# Shaping a nanobody against a Dabb family protein

The target is a Dabb family protein from the Terrabacteria group: MIRHVSIFTLKDGADLRQITRHLDEVRDRVPGPMMSSYGADLGLRVGNGGFATCFDFADEAAYRAWDTHPEHERIRREKIQPLLAGVQRCQFRVG

The starting binder is a nanobody of 121 residues: QVQLVESGGGVVQPGRSLRLSCAASGFISSIDKMGWYRQAPGKQRELVARITTRDGSTNYADSVKGRFTISRDNSKNTMYLQMNSLKPEDTAVYYCAALRRLEGNVFMWHWGQGTQVTVSS

Co-folded model of the target and the binder:
Amino acid sequence: MIRHVSIFTLKDGADLRQITRHLDEVRDRVPGPMMSSYGADLGLRVGNGGFATCFDFADEAAYRAWDTHPEHERIRREKIQPLLAGVQRCQFRVG
Amino acid sequence: QVQLVESGGGVVQPGRSLRLSCAASGFISSIDKMGWYRQAPGKQRELVARITTRDGSTNYADSVKGRFTISRDNSKNTMYLQMNSLKPEDTAVYYCAALRRLEGNVFMWHWGQGTQVTVSS
């Protein structure tokens, strides 16, 4: 199983409800993850990112199919990326 | 645990209709959404239709709007897909799916085994 994590750096004034809504659209339209969770940073430490995502995949092929899915690419390009100043990603093996 | 069992697939001529059924059992009280996804040979799995269990709202892929109708019988815990005016492009394995909402705003997917729909003359 592979866990994909991302941390979003938001543009000034970005609306967290818009980011959540766009991620809900990806969740609902684009198959792939076994589990998904995402949300706004709680502010528990200085220097935190603004928003995080966590998705589990059965294997690397499932991750790649999800990442390159035409609907995912469209939503990412048209709706999510315009709200972001940056993204950091990590995929690691779980269990 | 959630178990999903699809039925109703088959081979039909273009322009004909099929009705798919998906029976859900197990821990079904946490299901937030149910839907139909399809995968044609050599293509990625895509959303066809989805229904939200709380309010019955629906969502359709553009390619099936006006031809396919998703519905749910709450008393039987069964979801249906009415597929009218079938085209060769609708040929795929159709999967029933359920999205559960867990504690901590975590979502978990459950999938059926799939049922083949073939549209050819």

Numbering runs sequentially along each chain, with no antibody scheme. Nothing here has been assayed: the structures and all effects on binding are a model's predictions.

The site has three parts. The target's helical Arg27, Asp28 and Arg29, with Pro31 just beyond, meet the nanobody's framework and its three binding loops, CDR1 to CDR3. A target strand, Met34 to Tyr38, pairs with the backbone of CDR3. Finally, target Ala65 and His69 meet framework residues Gln44 and Arg45.

Each variant is made from the incumbent, the best design so far, and compared with it. Its replacements carry forward only if it becomes the incumbent.

## Facing the helix

Would glutamine in place of Lys33, with arginine in place of Leu99, count as affinity maturation? No, the pair erodes predicted affinity. Arg99 gains a salt bridge to target Asp28, but puts positive charge beside target Arg27, against which leucine had rested. Gln33 makes no lasting contact, and binder Tyr37 and Arg50 lose a hydrogen bond and a salt bridge, respectively, to Asp28. The new ion pair seems not to cover these costs.

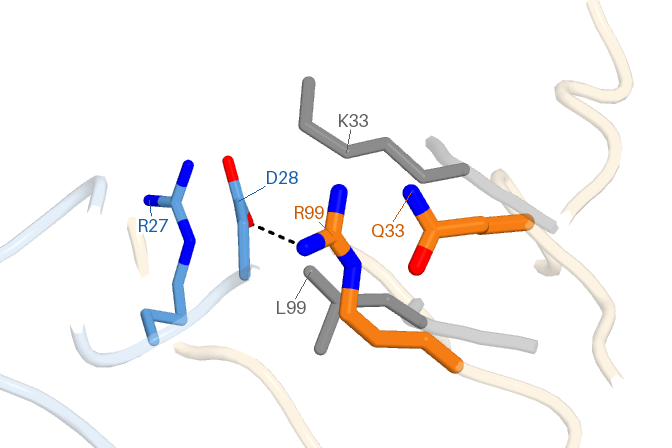
Arginine in place of Leu99 and glutamine in place of Lys33, with old side chains gray, new ones orange, and target Arg27 and Asp28 blue. Only one of the repeated predictions is pictured each time, with dashes for its possible hydrogen bonds; only those that persist from model to model count as bonds in the text.

Is threonine in place of Asp32, with tyrosine in place of Arg50, favourable or unfavourable for binding? Favourable, the model predicts, and this variant becomes the incumbent. Tyr50 lies against target Asp28 without arginine's salt bridge or hydrogen bond. Its neighbours may compensate: binder Lys33 now pairs with Asp28, and binder Asn59 hydrogen-bonds to target Arg29. Position 32 has no stable contact either way, though it could contribute indirectly.

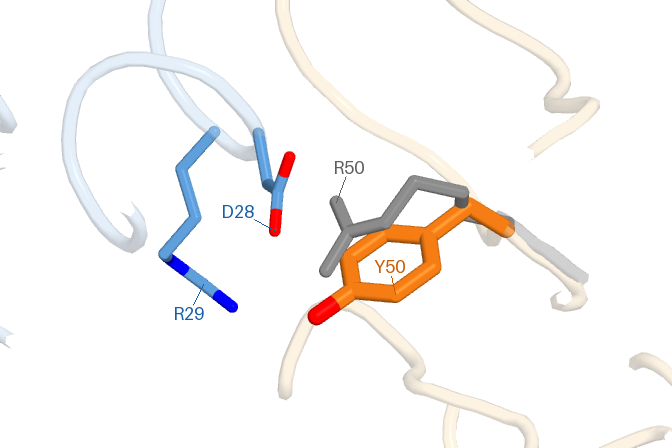
Tyrosine in place of Arg50, beside target Asp28 and Arg29.

Does the variant with aspartate in place of Tyr50 and isoleucine in place of Leu102 lose affinity? Yes, the predicted loss is large. Asp50 hardly reaches target Asp28, and the bond from binder Asn59 to target Arg29 disappears. A short acid is plausibly a poor substitute for a ring next to another acid. Ile102 gives up only a faint contact with target Met35.

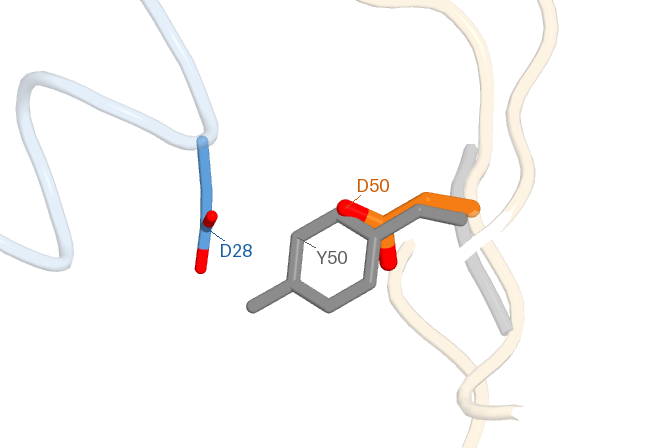
Aspartate in place of Tyr50, near target Asp28.

Is weaker binding predicted with arginine in place of Tyr50 and serine in place of Asn59? Yes, this variant is expected to bind less well than the incumbent. Arginine still leans on target Asp28, but the shorter Ser59 makes no hydrogen bond to target Arg29. Either replacement could be responsible.

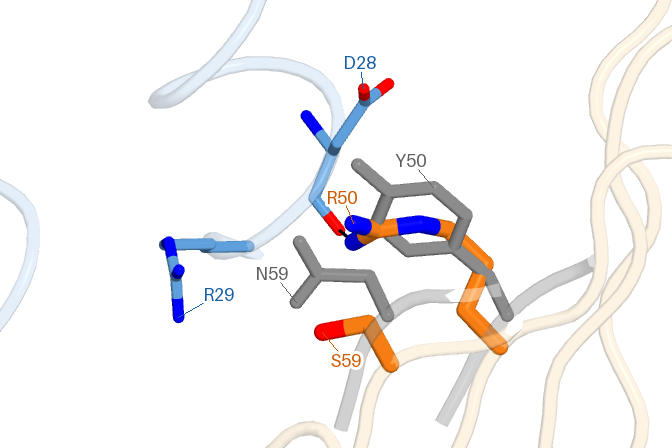
Arginine in place of Tyr50 and serine in place of Asn59, with target Asp28 and Arg29.

## Between helix and strand

Does leucine in place of Tyr50, with tyrosine in place of Trp109, make a better or a worse binder? Neither; predicted binding stays comparable, and the incumbent stands. Leu50 maintains the packing against target Asp28. Tyr109 keeps the backbone bond to target Met34 and the contact with Arg27, while also touching target Pro33, Met34 and Met35. Both positions appear to tolerate another bulky, uncharged residue.

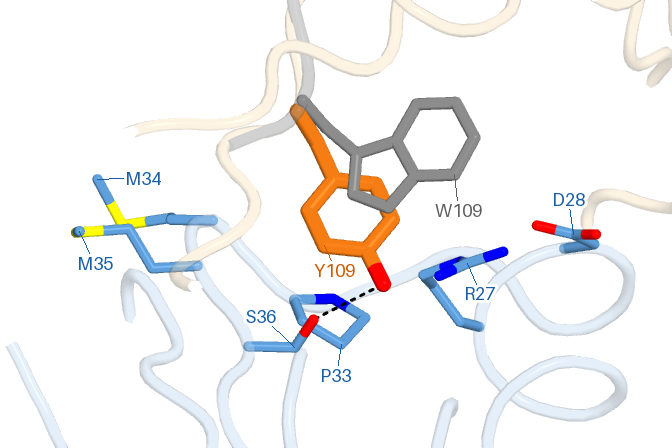
Tyrosine in place of Trp109, among target Arg27, Pro33, Met34 and Met35.

Would aspartate in place of Asn59, alanine in place of Gly104 and methionine in place of Phe107 mature affinity? No, computed affinity stays flat, and none is kept. Asp59 turns the hydrogen bond with target Arg29 into a salt bridge. Met107 retains the backbone bond to target Ser36 but loses the packing on Arg27, and Ala104 loses a glancing contact with target Ser37. Gains and losses may cancel, or each may be small.

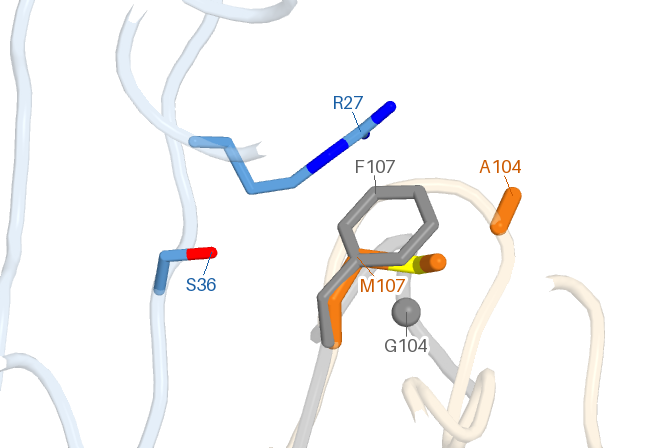
Methionine in place of Phe107 and alanine in place of Gly104, with target Arg27 and Ser36.

Is isoleucine in place of both Leu99 and Asn105 favourable or unfavourable? Unfavourable for predicted binding. Ile105 keeps its backbone bond to target Ser37 and adds packing against target Tyr38, while binder Trp109 picks up target Pro33. Yet Ile99, which branches closer to the backbone than leucine, only grazes target Arg27 and Asp28. The lost packing on Arg27 may outweigh the additions.

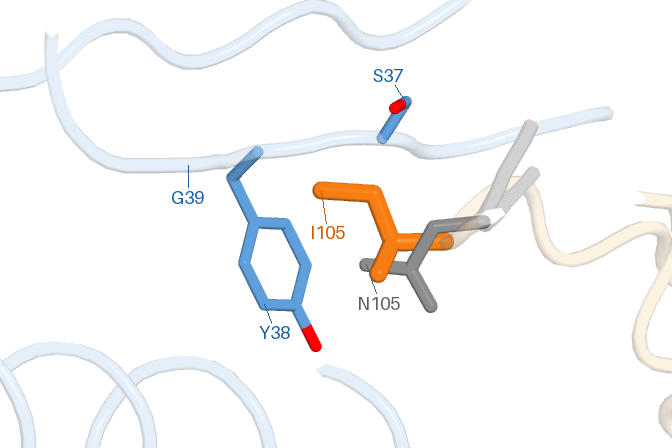
Isoleucine in place of Asn105, beside target Ser37, Tyr38 and Gly39.

Is affinity lost with arginine in place of Tyr50 and serine in place of Arg54? Yes, a great deal in the prediction. Arg50 touches target Asp28 and hydrogen-bonds to its backbone, but binder Asn59 lets go of target Arg29. Position 54 has no lasting contact before or after, so the contacts do not fully explain the size of the drop.

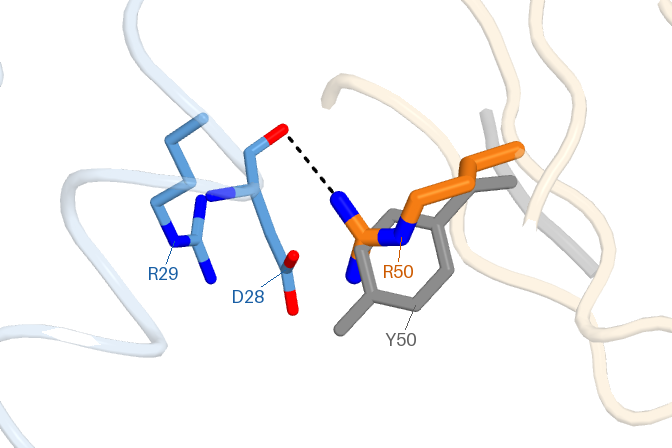
Arginine in place of Tyr50, beside target Asp28 and Arg29.

Should we expect glutamate in place of Lys33, with tryptophan in place of Phe107, to bind less well than the incumbent? No; better binding is expected, and both replacements carry forward. Trp107 keeps the packing on target Arg27 and the backbone bond to Ser36, and its larger ring may suit arginine's flat, charged end better. Glu33 still touches target Asp28 but trades a salt bridge for a like-charge pairing. Chemistry thus points to tryptophan, although this variant does not separate the two.

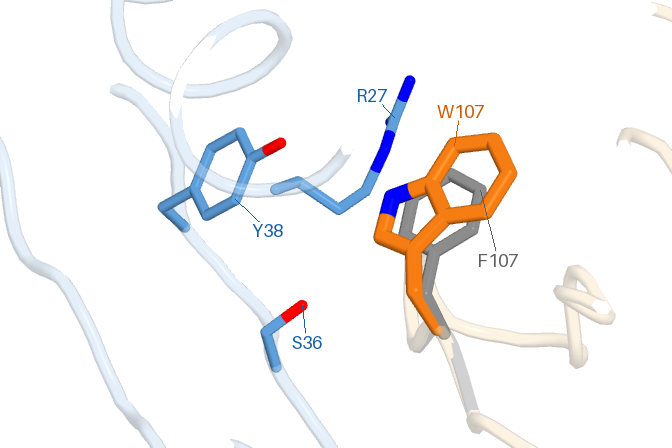
Tryptophan in place of Phe107, with target Arg27, Ser36 and Tyr38.

## Around the target's Arg27 and Asp28

Would aspartate in place of Thr32, with arginine in place of Tyr50, be an affinity-maturing change? No, restoring these starting residues erodes modelled affinity. Arg50 forms a salt bridge with target Asp28, but binder Glu33 stops packing there and binder Asn59 loses its bond to target Arg29. A salt bridge has to be weighed against what its neighbours give up.

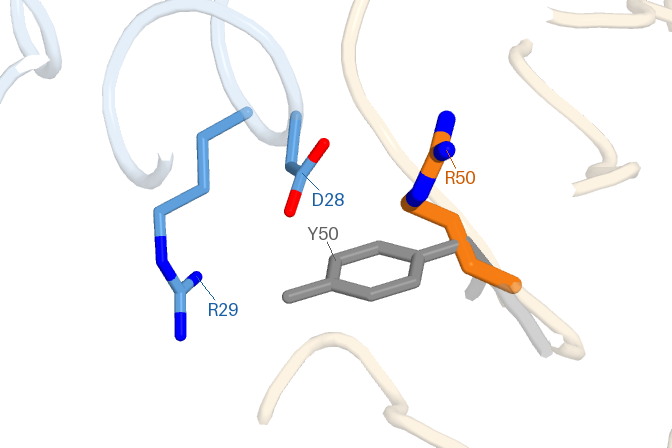
Arginine in place of Tyr50, facing target Asp28 and Arg29.

Are threonine in place of Glu33 and phenylalanine in place of both Tyr50 and Trp109 favourable or unfavourable together? Unfavourable, by the model's estimate. The new rings preserve the old contacts, Phe50 with target Asp28 and Phe109 with target Arg27 and Met34. The visible loss is at Thr33, which no longer rests on Asp28, though the missing hydroxyl at 50 or the smaller ring at 109 could also matter.

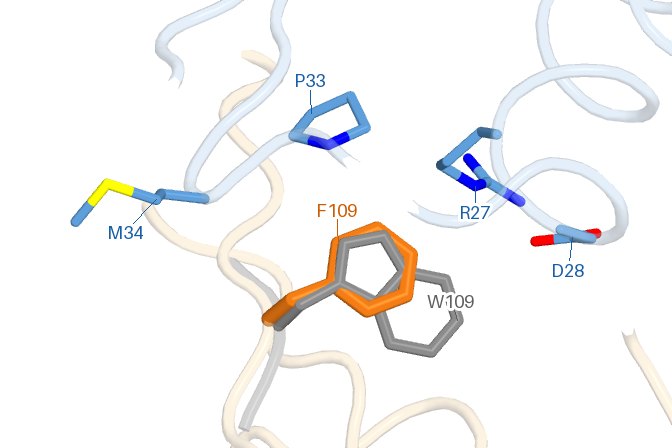
Phenylalanine in place of Trp109, among target Arg27, Asp28, Pro33 and Met34.

Does the variant with arginine in place of Tyr50 and phenylalanine in place of Trp107 lose affinity? Yes, predicted affinity falls sharply. Again the salt bridge from Arg50 to target Asp28 comes with the loss of binder Glu33's packing and Asn59's hydrogen bond. Phe107 makes the same kinds of contact as tryptophan, but may offer target Arg27 less surface.

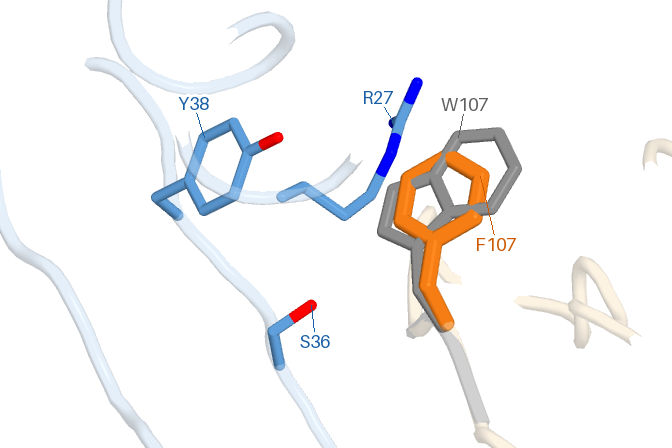
Phenylalanine in place of Trp107, with target Arg27, Ser36 and Tyr38.

Is poorer binding expected from tyrosine in place of Leu99 and glutamate in place of Trp107? Yes, far poorer binding is predicted. In the incumbent, both positions press against target Arg27. The model cannot place this variant reliably, so there are no new contacts to interpret, and disruption around Arg27 is only a guess.

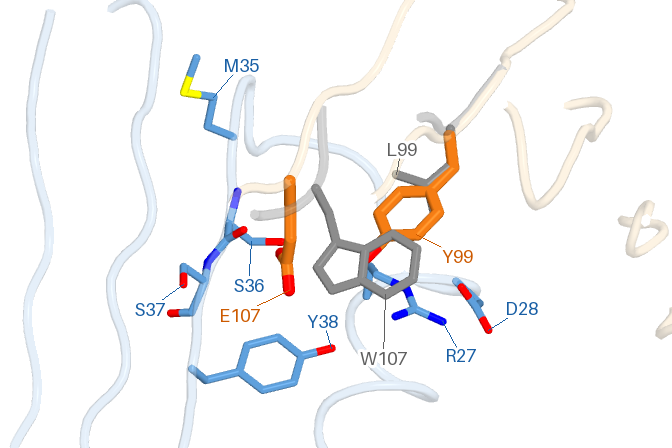
Glutamate in place of Trp107 and tyrosine in place of Leu99, laid onto the incumbent's pose near target Arg27, Asp28 and Met35 to Tyr38.

Could you judge whether aspartate in place of Glu33, with arginine in place of Tyr50, makes a better or a worse binder? A much worse one, as computed. The shorter Asp33 loses touch with target Asp28. Arg50 pairs with that acid but also sits near the positive charge of target Arg27, and binder Asn59 again loses its bond to target Arg29.

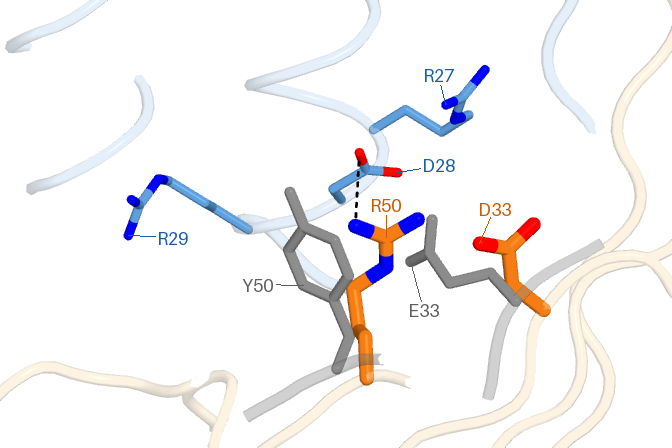
Arginine in place of Tyr50 and aspartate in place of Glu33, with target Arg27, Asp28 and Arg29.

## CDR1 and CDR3 across the site

Would leucine in place of both Glu33 and the binder's Met34, with lysine in place of Met108, mature affinity? Yes, predicted affinity rises, and this becomes the incumbent. Leu33 rests on target Asp28 without glutamate's like charge. Lys108 packs against target Met35, which methionine only brushed in the previous incumbent. Leu34 has no steady contact, and binder Trp109 loses its packing on target Arg27. Reduced repulsion and closer strand contact are both plausible causes.

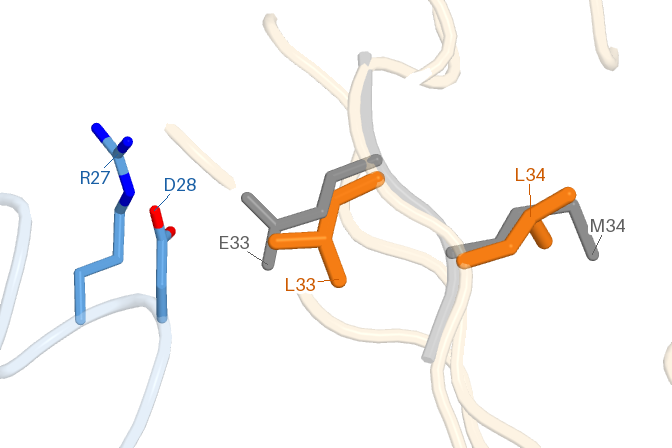
Leucine in place of binder Glu33 and Met34, with target Arg27 and Asp28.

Is histidine in place of Tyr50, with asparagine in place of Trp107, favourable or unfavourable? The prediction is unfavourable. His50 scarcely meets target Asp28. Asn107 keeps the old contacts and adds hydrogen bonds to target Arg27 and Ser36, while binder Trp109 regains Arg27. New polar bonds must compete with water, and here they may not repay the loss of two large rings.

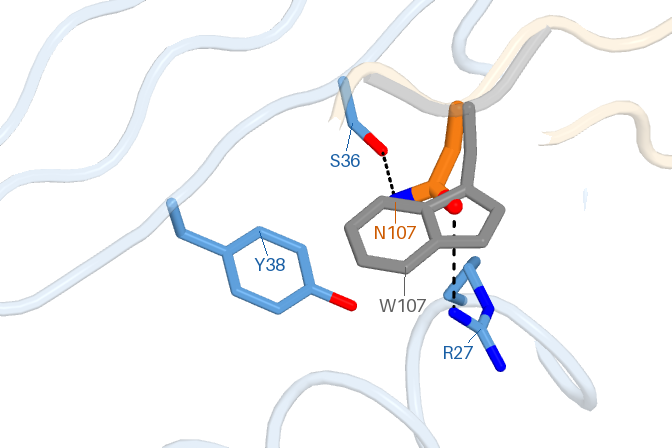
Asparagine in place of Trp107, with target Arg27, Ser36 and Tyr38.

Does glutamate in place of Leu33, with aspartate in place of Asn105, cost affinity? Yes, affinity is predicted to drop. Glu33 forms a salt bridge with target Arg27, but brings negative charge near Asp28 and no longer packs against it. Asp105 retains the backbone bond to target Ser37 while losing the incumbent's hydrogen bond to the backbone of target Tyr38, perhaps because aspartate lacks asparagine's donor group.

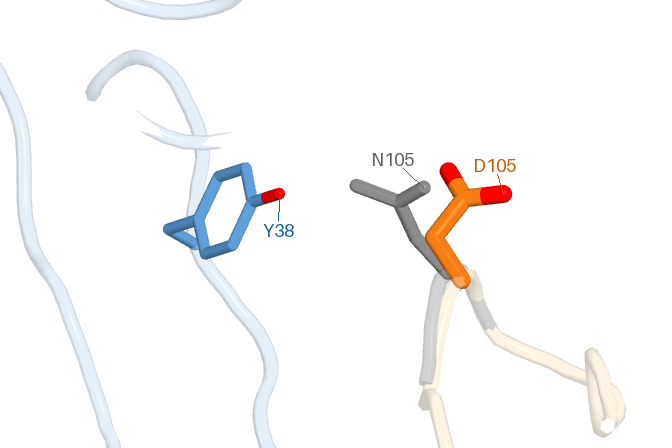
Aspartate in place of Asn105, beside target Tyr38.

Would weaker binding be predicted with glutamine in place of Trp107 and valine in place of Trp109? Yes, this variant is expected to bind far less well than the incumbent. The backbone bonds to target Ser36 and Met34 survive, Gln107 still touches target Arg27, and binder Val106 gains contact with target Met35. These contacts do not explain the fall; the loss of broad aromatic surface might.

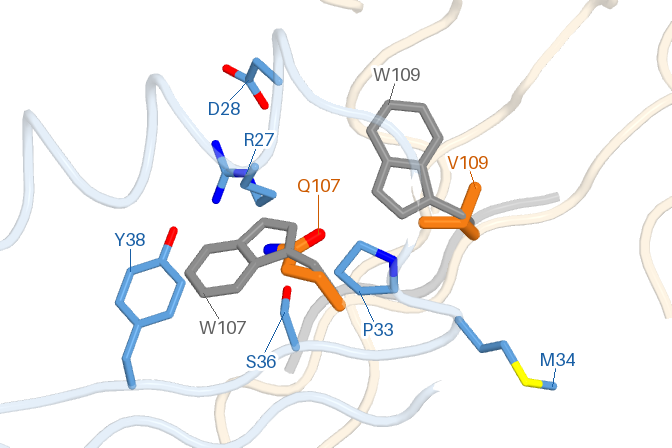
Glutamine in place of Trp107 and valine in place of Trp109, with target Arg27, Met34, Ser36 and their neighbours.

## The whole interface

The best design overall is the incumbent carrying Thr32, Leu33, Leu34, Tyr50, Trp107 and Lys108: QVQLVESGGGVVQPGRSLRLSCAASGFISSITLLGWYRQAPGKQRELVAYITTRDGSTNYADSVKGRFTISRDNSKNTMYLQMNSLKPEDTAVYYCAALRRLEGNVWKWHWGQGTQVTVSS

It is predicted to bind far better than the starting nanobody, and its interface is modelled with confidence.

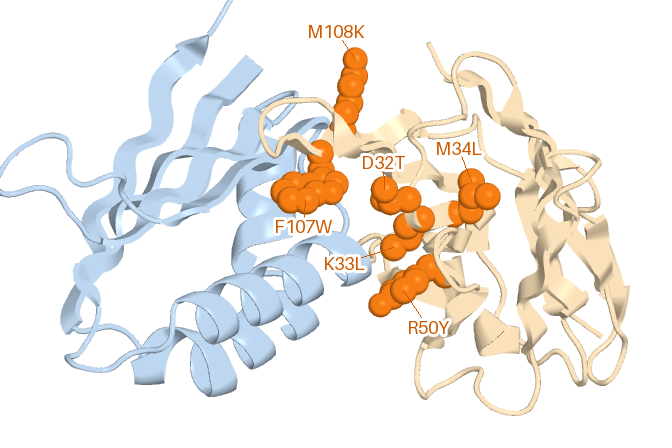
The whole final complex, with the target pale blue, the binder pale orange and side chains that differ from the start as orange spheres.

What does this target want from a binder? Replacements always came in groups, so preferences at single positions are inferences.

At the helix, the predictions favour bulky, uncharged side chains against charged target residues: binder Leu33 and Tyr50 on Asp28, and binder Leu99 and Trp107 on Arg27. Leucine also appears tolerated at 50. Position 59 does well as a polar partner for target Arg29, whether asparagine or aspartate.

Along the strand, they favour backbone bonds from binder positions 105, 107 and 109 to target Ser37, Ser36 and Met34, with asparagine at 105, tryptophan at 107, a long side chain such as lysine at 108, and tryptophan or tyrosine at 109. Framework Tyr37, Gln44, Arg45, Leu47 and Trp111 complete the interface, but were never varied.

The predictions disfavour arginine or aspartate at 50, loss of packing at 33, departures from leucine at 99, and smaller polar residues at 107. An added salt bridge or hydrogen bond is a poor guide on its own, since several variants gain one and are still predicted to bind less well.